# Fitting a minibinder to a plant B3 domain

This site on the TF-B3 domain-containing protein of *Erythranthe guttata* mixes oily leucines and phenylalanines with acidic and basic side chains. A binder has to cover the nonpolar surface without leaving nearby charges cut off from both water and partners.

Target sequence: MQRAAELLARLEQEYNLPSFVKCMLPSNVSQGFWLHLPKKFCTVNLPNEDTPVVLVDELGREHTTSYLLGRNGLSAGWRAFSMKHKLLKGDLLIFLLTEPCKFKVIHFF

Starting 72-residue minibinder: MSEEVRRIVEEYIRVARRSGTEAGRQAVSRRLRGLPLDDSKEAYQLVLVAMEMFDAGEPVSFDTVERRLAAQ

Here is the predicted structure of the unmutated complex.
Amino acid sequence: MQRAAELLARLEQEYNLPSFVKCMLPSNVSQGFWLHLPKKFCTVNLPNEDTPVVLVDELGREHTTSYLLGRNGLSAGWRAFSMKHKLLKGDLLIFLLTEPCKFKVIHFF
Amino acid sequence: MSEEVRRIVEEYIRVARRSGTEAGRQAVSRRLRGLPLDDSKEAYQLVLVAMEMFDAGEPVSFDTVERRLAAQ
Repeated sequence: MQRAAELLARLEQEYNLPSFVKCMLPSNVSQGFWLHLPKKFCTVNLPNEDTPVVLVDELGREHTTSYLLGRNGLSAGWRAFSMKHKLLKGDLLIFLLTEPCKFKVIHFF
Repeated sequence: MSEEVRRIVEEYIRVARRSGTEAGRQAVSRRLRGLPLDDSKEAYQLVLVAMEMFDAGEPVSFDTVERRLAAQ
């Protein structure tokens, strides 16, 4: 938690980009593979409609997901991202909005 | 690169070879958390490359992983 907050502060100072942190829950990484996003963030920063959202990993690889407005979350594509990266319960991820509907995803431990 | 980063990546490779990439990832989580942030990012990039190479059935060593990352 404290390390994630430190890096988030550095990233916000360096880039001044919209961002949020998620701690991985079983529902995100083993049971259902649904990623809820903070509602306030979505209202401010994402389109007011269902739309594709791209996740860019730390190797620069792009992963297309489906943002569902009605649920404020990522559905299709998130399972593949989670499984490919072997995400674990308790992992911390920073989502940094680098372009419209595109997040750089930074992994913490 | 610090020696601790190298040691952590080598531990990942050893465990992943023996017990699978998920086990490797679990084995090094605490050590990755103990690194300075920039070192943790460097180590994790190497772990990701190693994991991709294991998943593709390619031979994995620290040197091949490092070369693969540098080629990006």

Every structure and effect here is predicted, with no binding measurements involved.

Initially, the binder's helix 2 gathers Arg25, Leu32 and Arg33 around target Phe109, while helix 3 stretches from target Arg10 to Leu59 and Arg61. Each mutant is built on and compared with the best design so far, called the template. Replacements are always in the binder.

## Thr21 to Pro, Tyr44 to Ile, Thr64 to Ser

These replacements produce far weaker predicted binding, with no reliable placement on the target. Tyr44, in helix 3, lies against target Glu58, His107 and Phe109 and hydrogen-bonds to the histidine, which isoleucine's side chain cannot do. Thr21 only grazes target Lys86 and Thr64 has no lasting contact, though proline could also disturb helix 2.

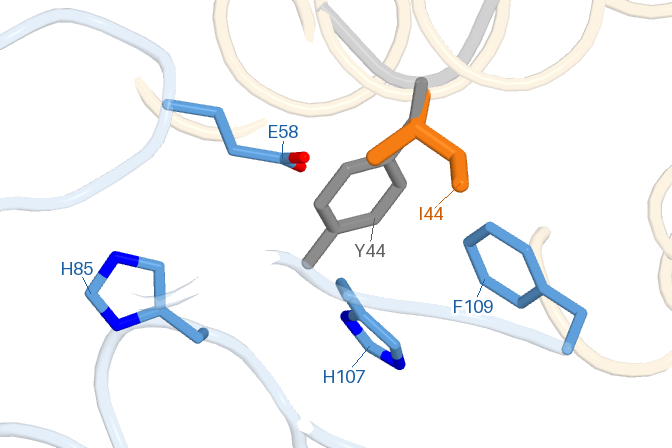
Tyr44 to Ile overlaid on the template pose, with the old side chain gray, the new one orange, and target Glu58, His85, His107 and Phe109 blue. Throughout, dashed lines are the polar contacts of just the one model drawn; some don't hold up in repeat predictions, and the text doesn't count them.

## Thr21 to Tyr, Tyr44 to Ile

Modelled against the target, this mutant suffers a large loss in affinity. Its position is uncertain even without the proline, casting suspicion on the shared loss of Tyr44.

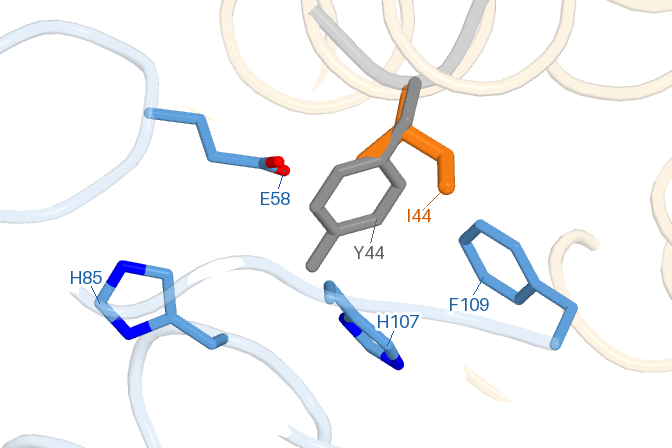
Tyr44 to Ile, overlaid near target His107 and Phe109.

## Lys41 to Leu, Leu48 to Lys

This mutant shows better predicted binding and becomes the template. In helix 3, Lys41 only brushes target Glu58, whereas Leu41 nestles against target Leu11 and Phe108. Position 48 gives up target Leu59, and the new lysine lies along target Glu58 and Phe109, hydrogen-bonding to His85 and His107. Both side chains seem better matched to their surroundings, but their contributions cannot be separated here.

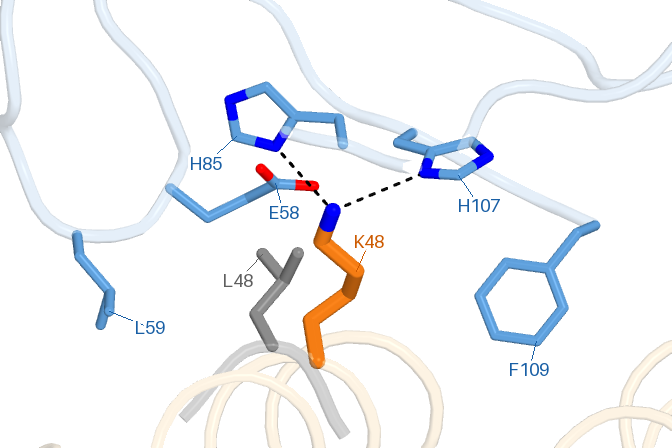
Leu48 to Lys among target Glu58, Leu59, His85 and His107.

## Arg25 to Asp, Lys48 to Phe, Val49 to Thr

With these replacements, the complex is expected to be far less stable, and no clear arrangement emerges. Aspartate reverses the charge that pairs Arg25 with target Asp91, phenylalanine cannot make Lys48's hydrogen bonds, and threonine adds polarity where Val49 meets target Leu59. Any of these could contribute.

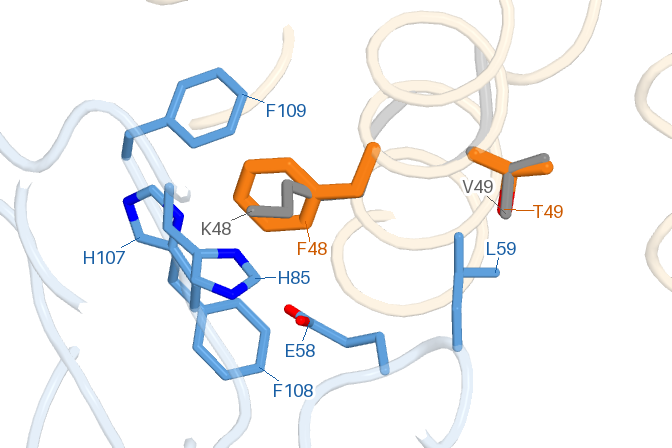
Lys48 to Phe and Val49 to Thr, overlaid near target Leu59, His85 and His107.

## Leu41 to Gln

According to the prediction, the Leu41 to Gln mutant binds worse than the template. Leucine's packing against target Leu11 and Phe108 disappears, and glutamine finds no steady partner. Binder Lys48 also trades its hydrogen bond to target His85 for a salt bridge with target Glu58. The patch facing position 41 apparently prefers a nonpolar side chain to an amide.

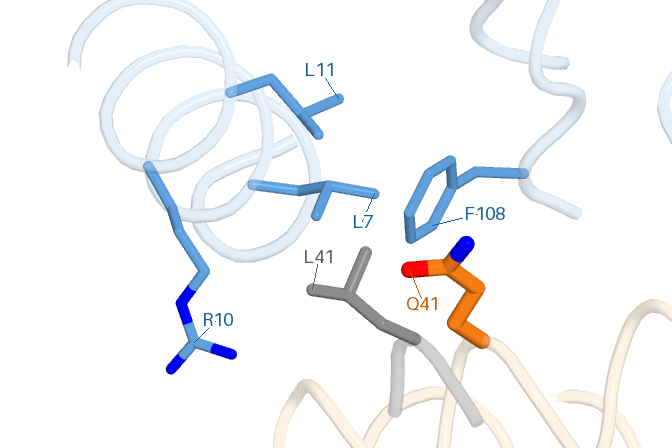
Leu41 to Gln beside target Leu11 and Phe108.

## Ser29 to Glu

Computed binding with Ser29 to Glu surpasses the template's, so the replacement is kept. Old and new side chains both reach from helix 2 to target Phe109. Elsewhere, binder Arg68 gains contact with target Leu59, while binder Arg33 and Leu37 lose their packing against target Phe109 and Leu7, respectively. These shifts do not clearly explain the gain.

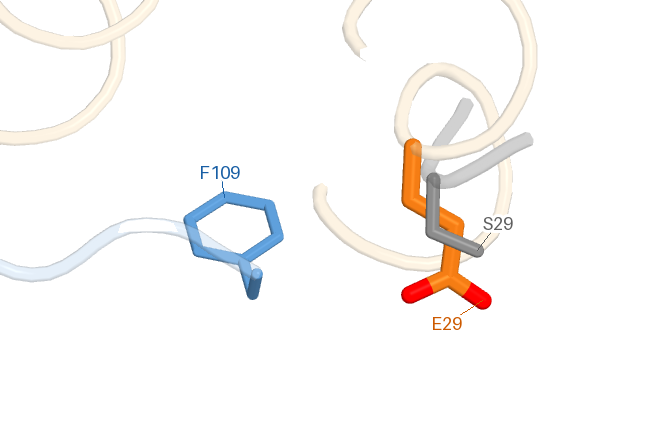
Ser29 to Glu beside target Phe109.

## Ser40 to Ala, Gln45 to Leu

Together these yield much weaker predicted binding, and the binder cannot be placed with confidence. Both sit in helix 3, where Ser40 has no regular target partner and Gln45 merely skims target Tyr15. Such sparse contacts leave the drop unexplained.

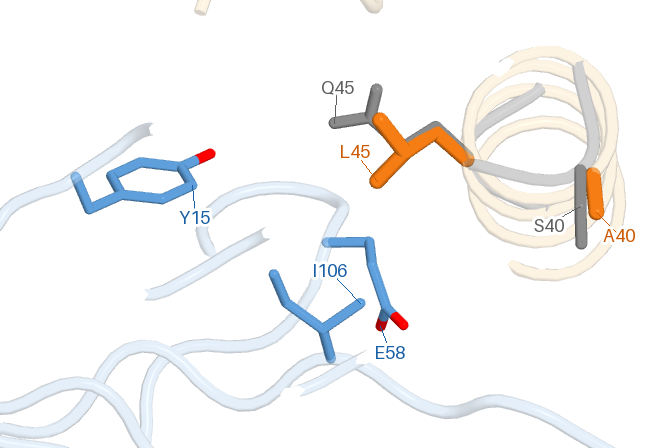
Gln45 to Leu and Ser40 to Ala, overlaid near target Tyr15, Glu58 and Ile106.

## Gly24 to Ala, Ser40 to Ala, Gln45 to Leu

This mutant gains predicted affinity, and all three replacements enter the template. The binder shifts, with Leu45 now resting on target Glu58 and Leu59. Binder Leu37 picks up target Phe108, and binder Met51 reaches target Lys86. In exchange, binder Leu41 leaves target Arg10 and Leu11, and binder Asp38 loses its salt bridge to target Arg10 and approaches the like-charged Glu14.

Only Gly24 to Ala distinguishes this from the previous mutant, so it makes the difference in this combination. Neither alanine holds a target contact. Ala24 may act by steadying helix 2, since alanine favors helices more than glycine does.

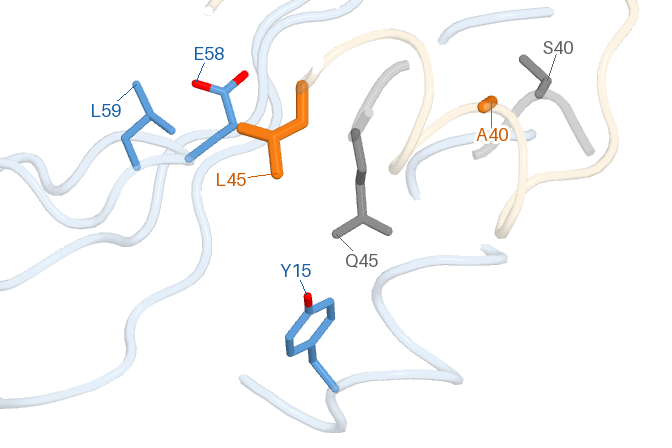
Gln45 to Leu and Ser40 to Ala with target Tyr15, Glu58 and Leu59.

## Arg25 to Phe

The Arg25 to Phe mutant shows far poorer modelled binding and no dependable pose. Arginine lies across target Leu88 and Phe109 and ends in a salt bridge to target Asp91. Phenylalanine offers nonpolar bulk but no charge, suggesting that the ion pair matters.

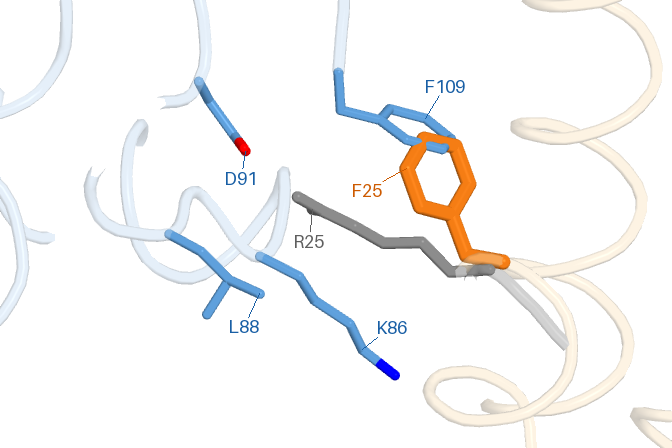
Arg25 to Phe, overlaid near target Leu88, Asp91 and Phe109.

## Leu37 to Arg, Lys48 to Thr

If the binder takes on this pair, the complex is predicted to be much less stable, with its geometry unresolved. Leu37 sits against target Arg10, Leu11 and Phe108, where another arginine might be repelled. Threonine cannot reproduce Lys48's salt bridge to target Glu58 and is probably too short to reach target His85.

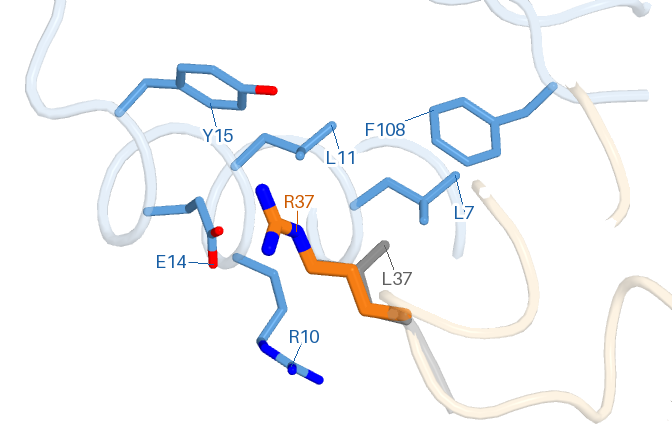
Leu37 to Arg, overlaid near target Arg10, Leu11 and Phe108.

## Val49 to Thr, Leu69 to Arg

The prediction has this mutant binding far worse than the template, without a settled position. Val49 presses against target Leu59, which Leu69 in helix 4 just reaches. More polar side chains may cover that leucine poorly or upset the binder's own packing.

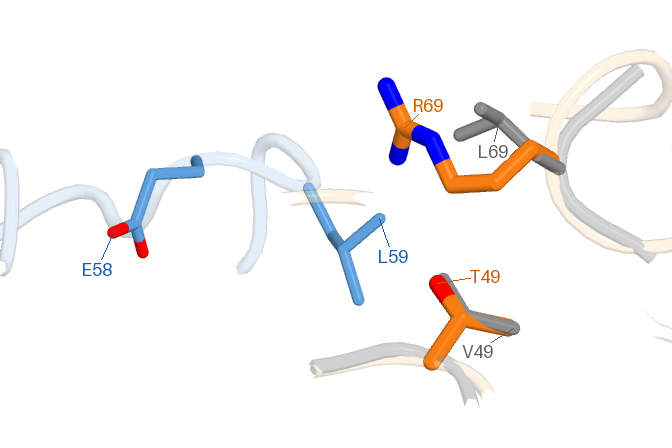
Leu69 to Arg and Val49 to Thr, overlaid near target Glu58 and Leu59.

## Tyr44 to Leu, Met51 to Arg

Predicted binding trails the template's by a wide margin, and the new contacts are uncertain. In the template, Tyr44 meets target Phe108 and Phe109 and hydrogen-bonds to target Arg3 and the Phe109 backbone. Leucine lacks both ring and hydroxyl. Arginine also puts a positive charge where Met51 touches target Lys86, so either replacement could be costly.

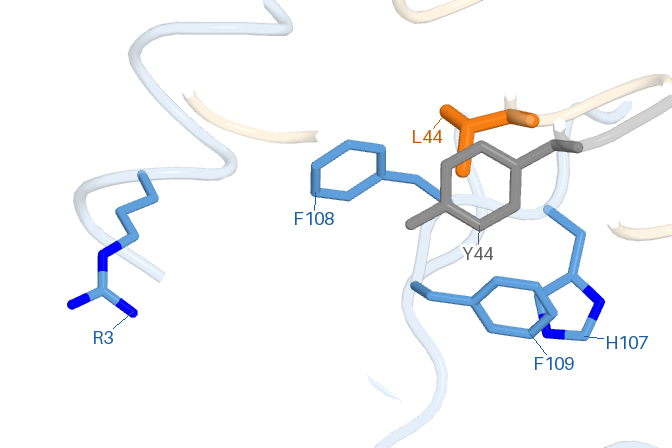
Tyr44 to Leu beside target Arg3, Phe108 and Phe109.

## Lys48 to Phe, Asp55 to Glu

What this pair produces is far weaker computed binding, with no trustworthy pose. Phenylalanine cannot keep Lys48's polar links to target Glu58 and His85. Glutamate retains the charge that pairs Asp55 with target Lys86, making position 48 the likelier cause, although the extra length at 55 could matter.

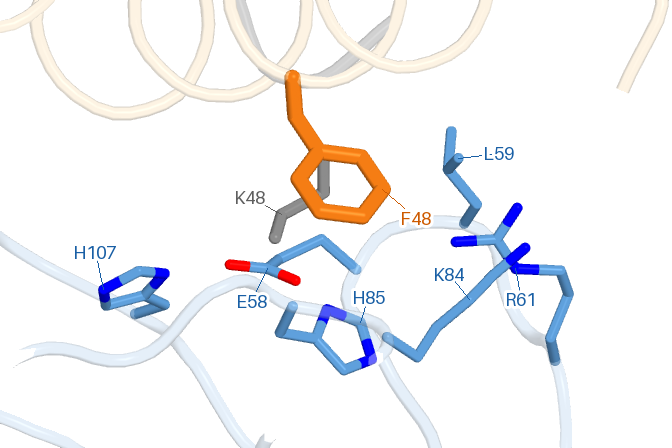
Lys48 to Phe, overlaid near target Glu58 and His85.

## Leu45 to Gln, Leu69 to Ile

Against the target, this mutant has a large predicted loss in affinity. Leu45's contacts with target Glu58 and Leu59 vanish, as does Leu69's light touch on the latter, and neither new residue engages the target steadily. Earlier templates tolerate Gln45, so the shifted pose may depend on leucine there, though Ile69 could share the blame.

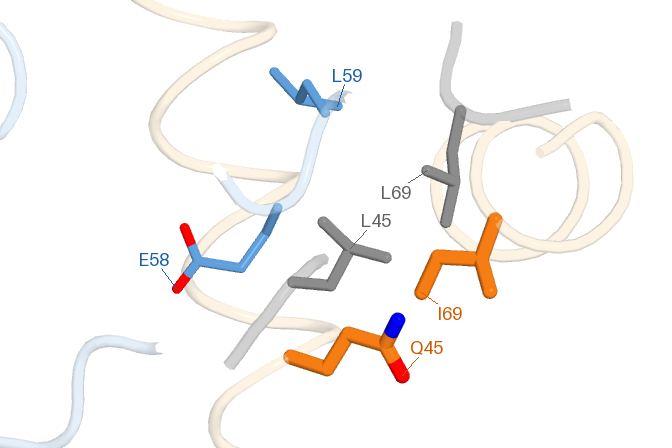
Leu45 to Gln and Leu69 to Ile with target Glu58 and Leu59.

## Leu37 to Asn, Leu69 to Met

This mutant shows much poorer predicted binding and no well-defined complex. Polar asparagine probably cannot stand in for Leu37 against target Leu11 and Phe108. Leu69 is marginal to the interface, but an effect of methionine cannot be excluded.

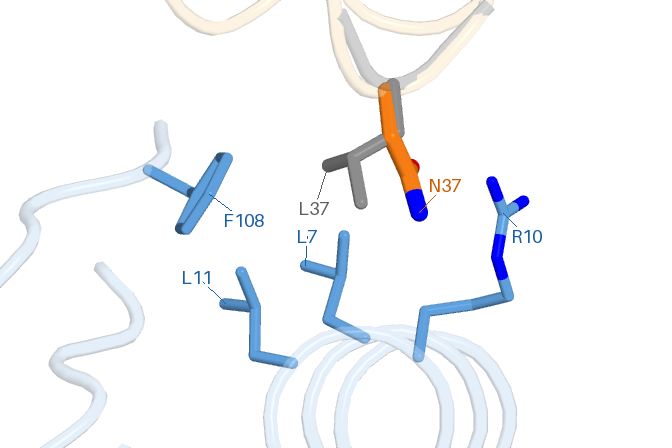
Leu37 to Asn, overlaid near target Leu11 and Phe108.

## Arg33 to Glu, Tyr44 to Ile, Asp55 to Glu

Given these replacements, the modelled complex is far less stable and its arrangement is in doubt. Arg33 leans on target Arg3 and Phe109 and hydrogen-bonds to the latter's backbone. Glutamate might ease repulsion from target Arg3, but it risks those contacts, while Tyr44's ring is lost and Asp55's salt bridge must accommodate a longer side chain.

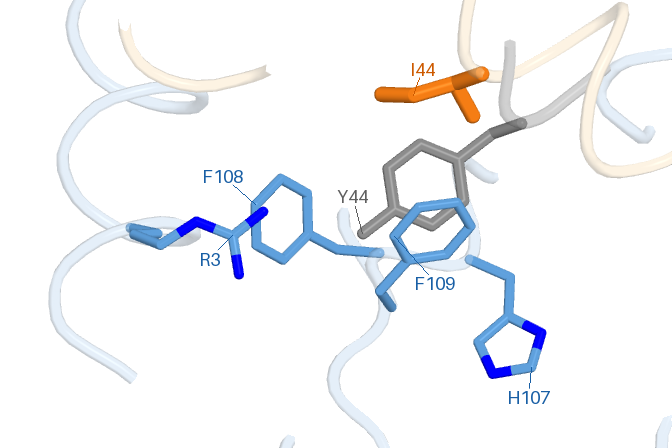
Tyr44 to Ile beside target Arg3, Phe108 and Phe109.

## Tyr44 to Leu, Lys48 to Asp

This mutant is predicted to bind much worse than the template, with no convincing fit. It removes the tyrosine from target Phe108 and Phe109 and puts an acid where Lys48 pairs with target Glu58, plausibly turning attraction into repulsion.

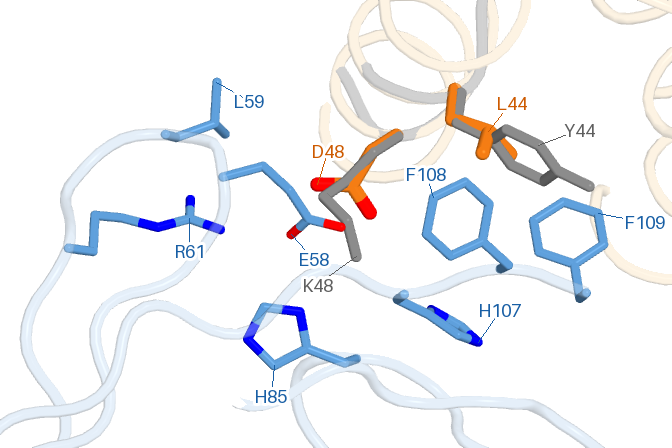
Tyr44 to Leu and Lys48 to Asp, overlaid near target Glu58, His85 and Phe109.

## Leu37 to Glu

Expected binding with Leu37 to Glu falls far behind the template's, and the binder's placement is unclear. Target Arg10 offers an opposite charge, but leucine also covers target Leu11 and Phe108. Burying a carboxylate there probably costs more than a salt bridge could repay.

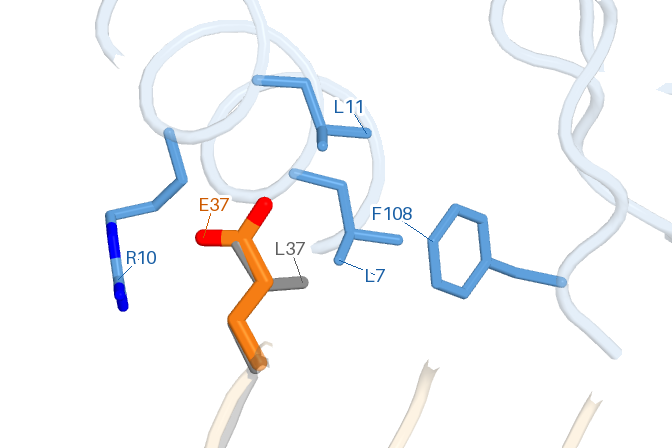
Leu37 to Glu, overlaid near target Arg10, Leu11 and Phe108.

## What this target wants from a binder

The best design carries Gly24 to Ala, Ser29 to Glu, Ser40 to Ala, Lys41 to Leu, Gln45 to Leu and Leu48 to Lys. It is predicted to bind far better than the starting design, through a confidently modelled interface.

Final sequence: MSEEVRRIVEEYIRVARRSGTEAARQAVERRLRGLPLDDALEAYLLVKVAMEMFDAGEPVSFDTVERRLAAQ

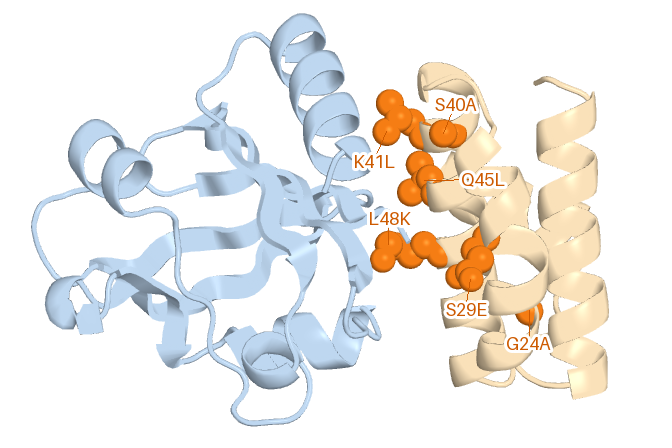
The final complex, with the target pale blue, the binder pale orange and side chains that differ from the start as orange spheres.

The predictions favor a nonpolar stripe along helix 3, with Leu37 and Leu41 against target Phe108, and Leu45 and Val49 against target Leu59. Around it they favor Arg25 opposite target Asp91, Lys48 by target Glu58 and His85, and an aromatic, hydrogen-bonding Tyr44. Glu29 helps for unclear reasons, and the Ala40 and Leu45 pair pays off only alongside Ala24.

Single replacements argue most directly against an acid at 37, a polar amide at 41 or an uncharged ring at 25. Giving up Tyr44, Leu45, Lys48 or Val49 also looks unfavorable in the predictions, although that evidence comes entirely from combined replacements.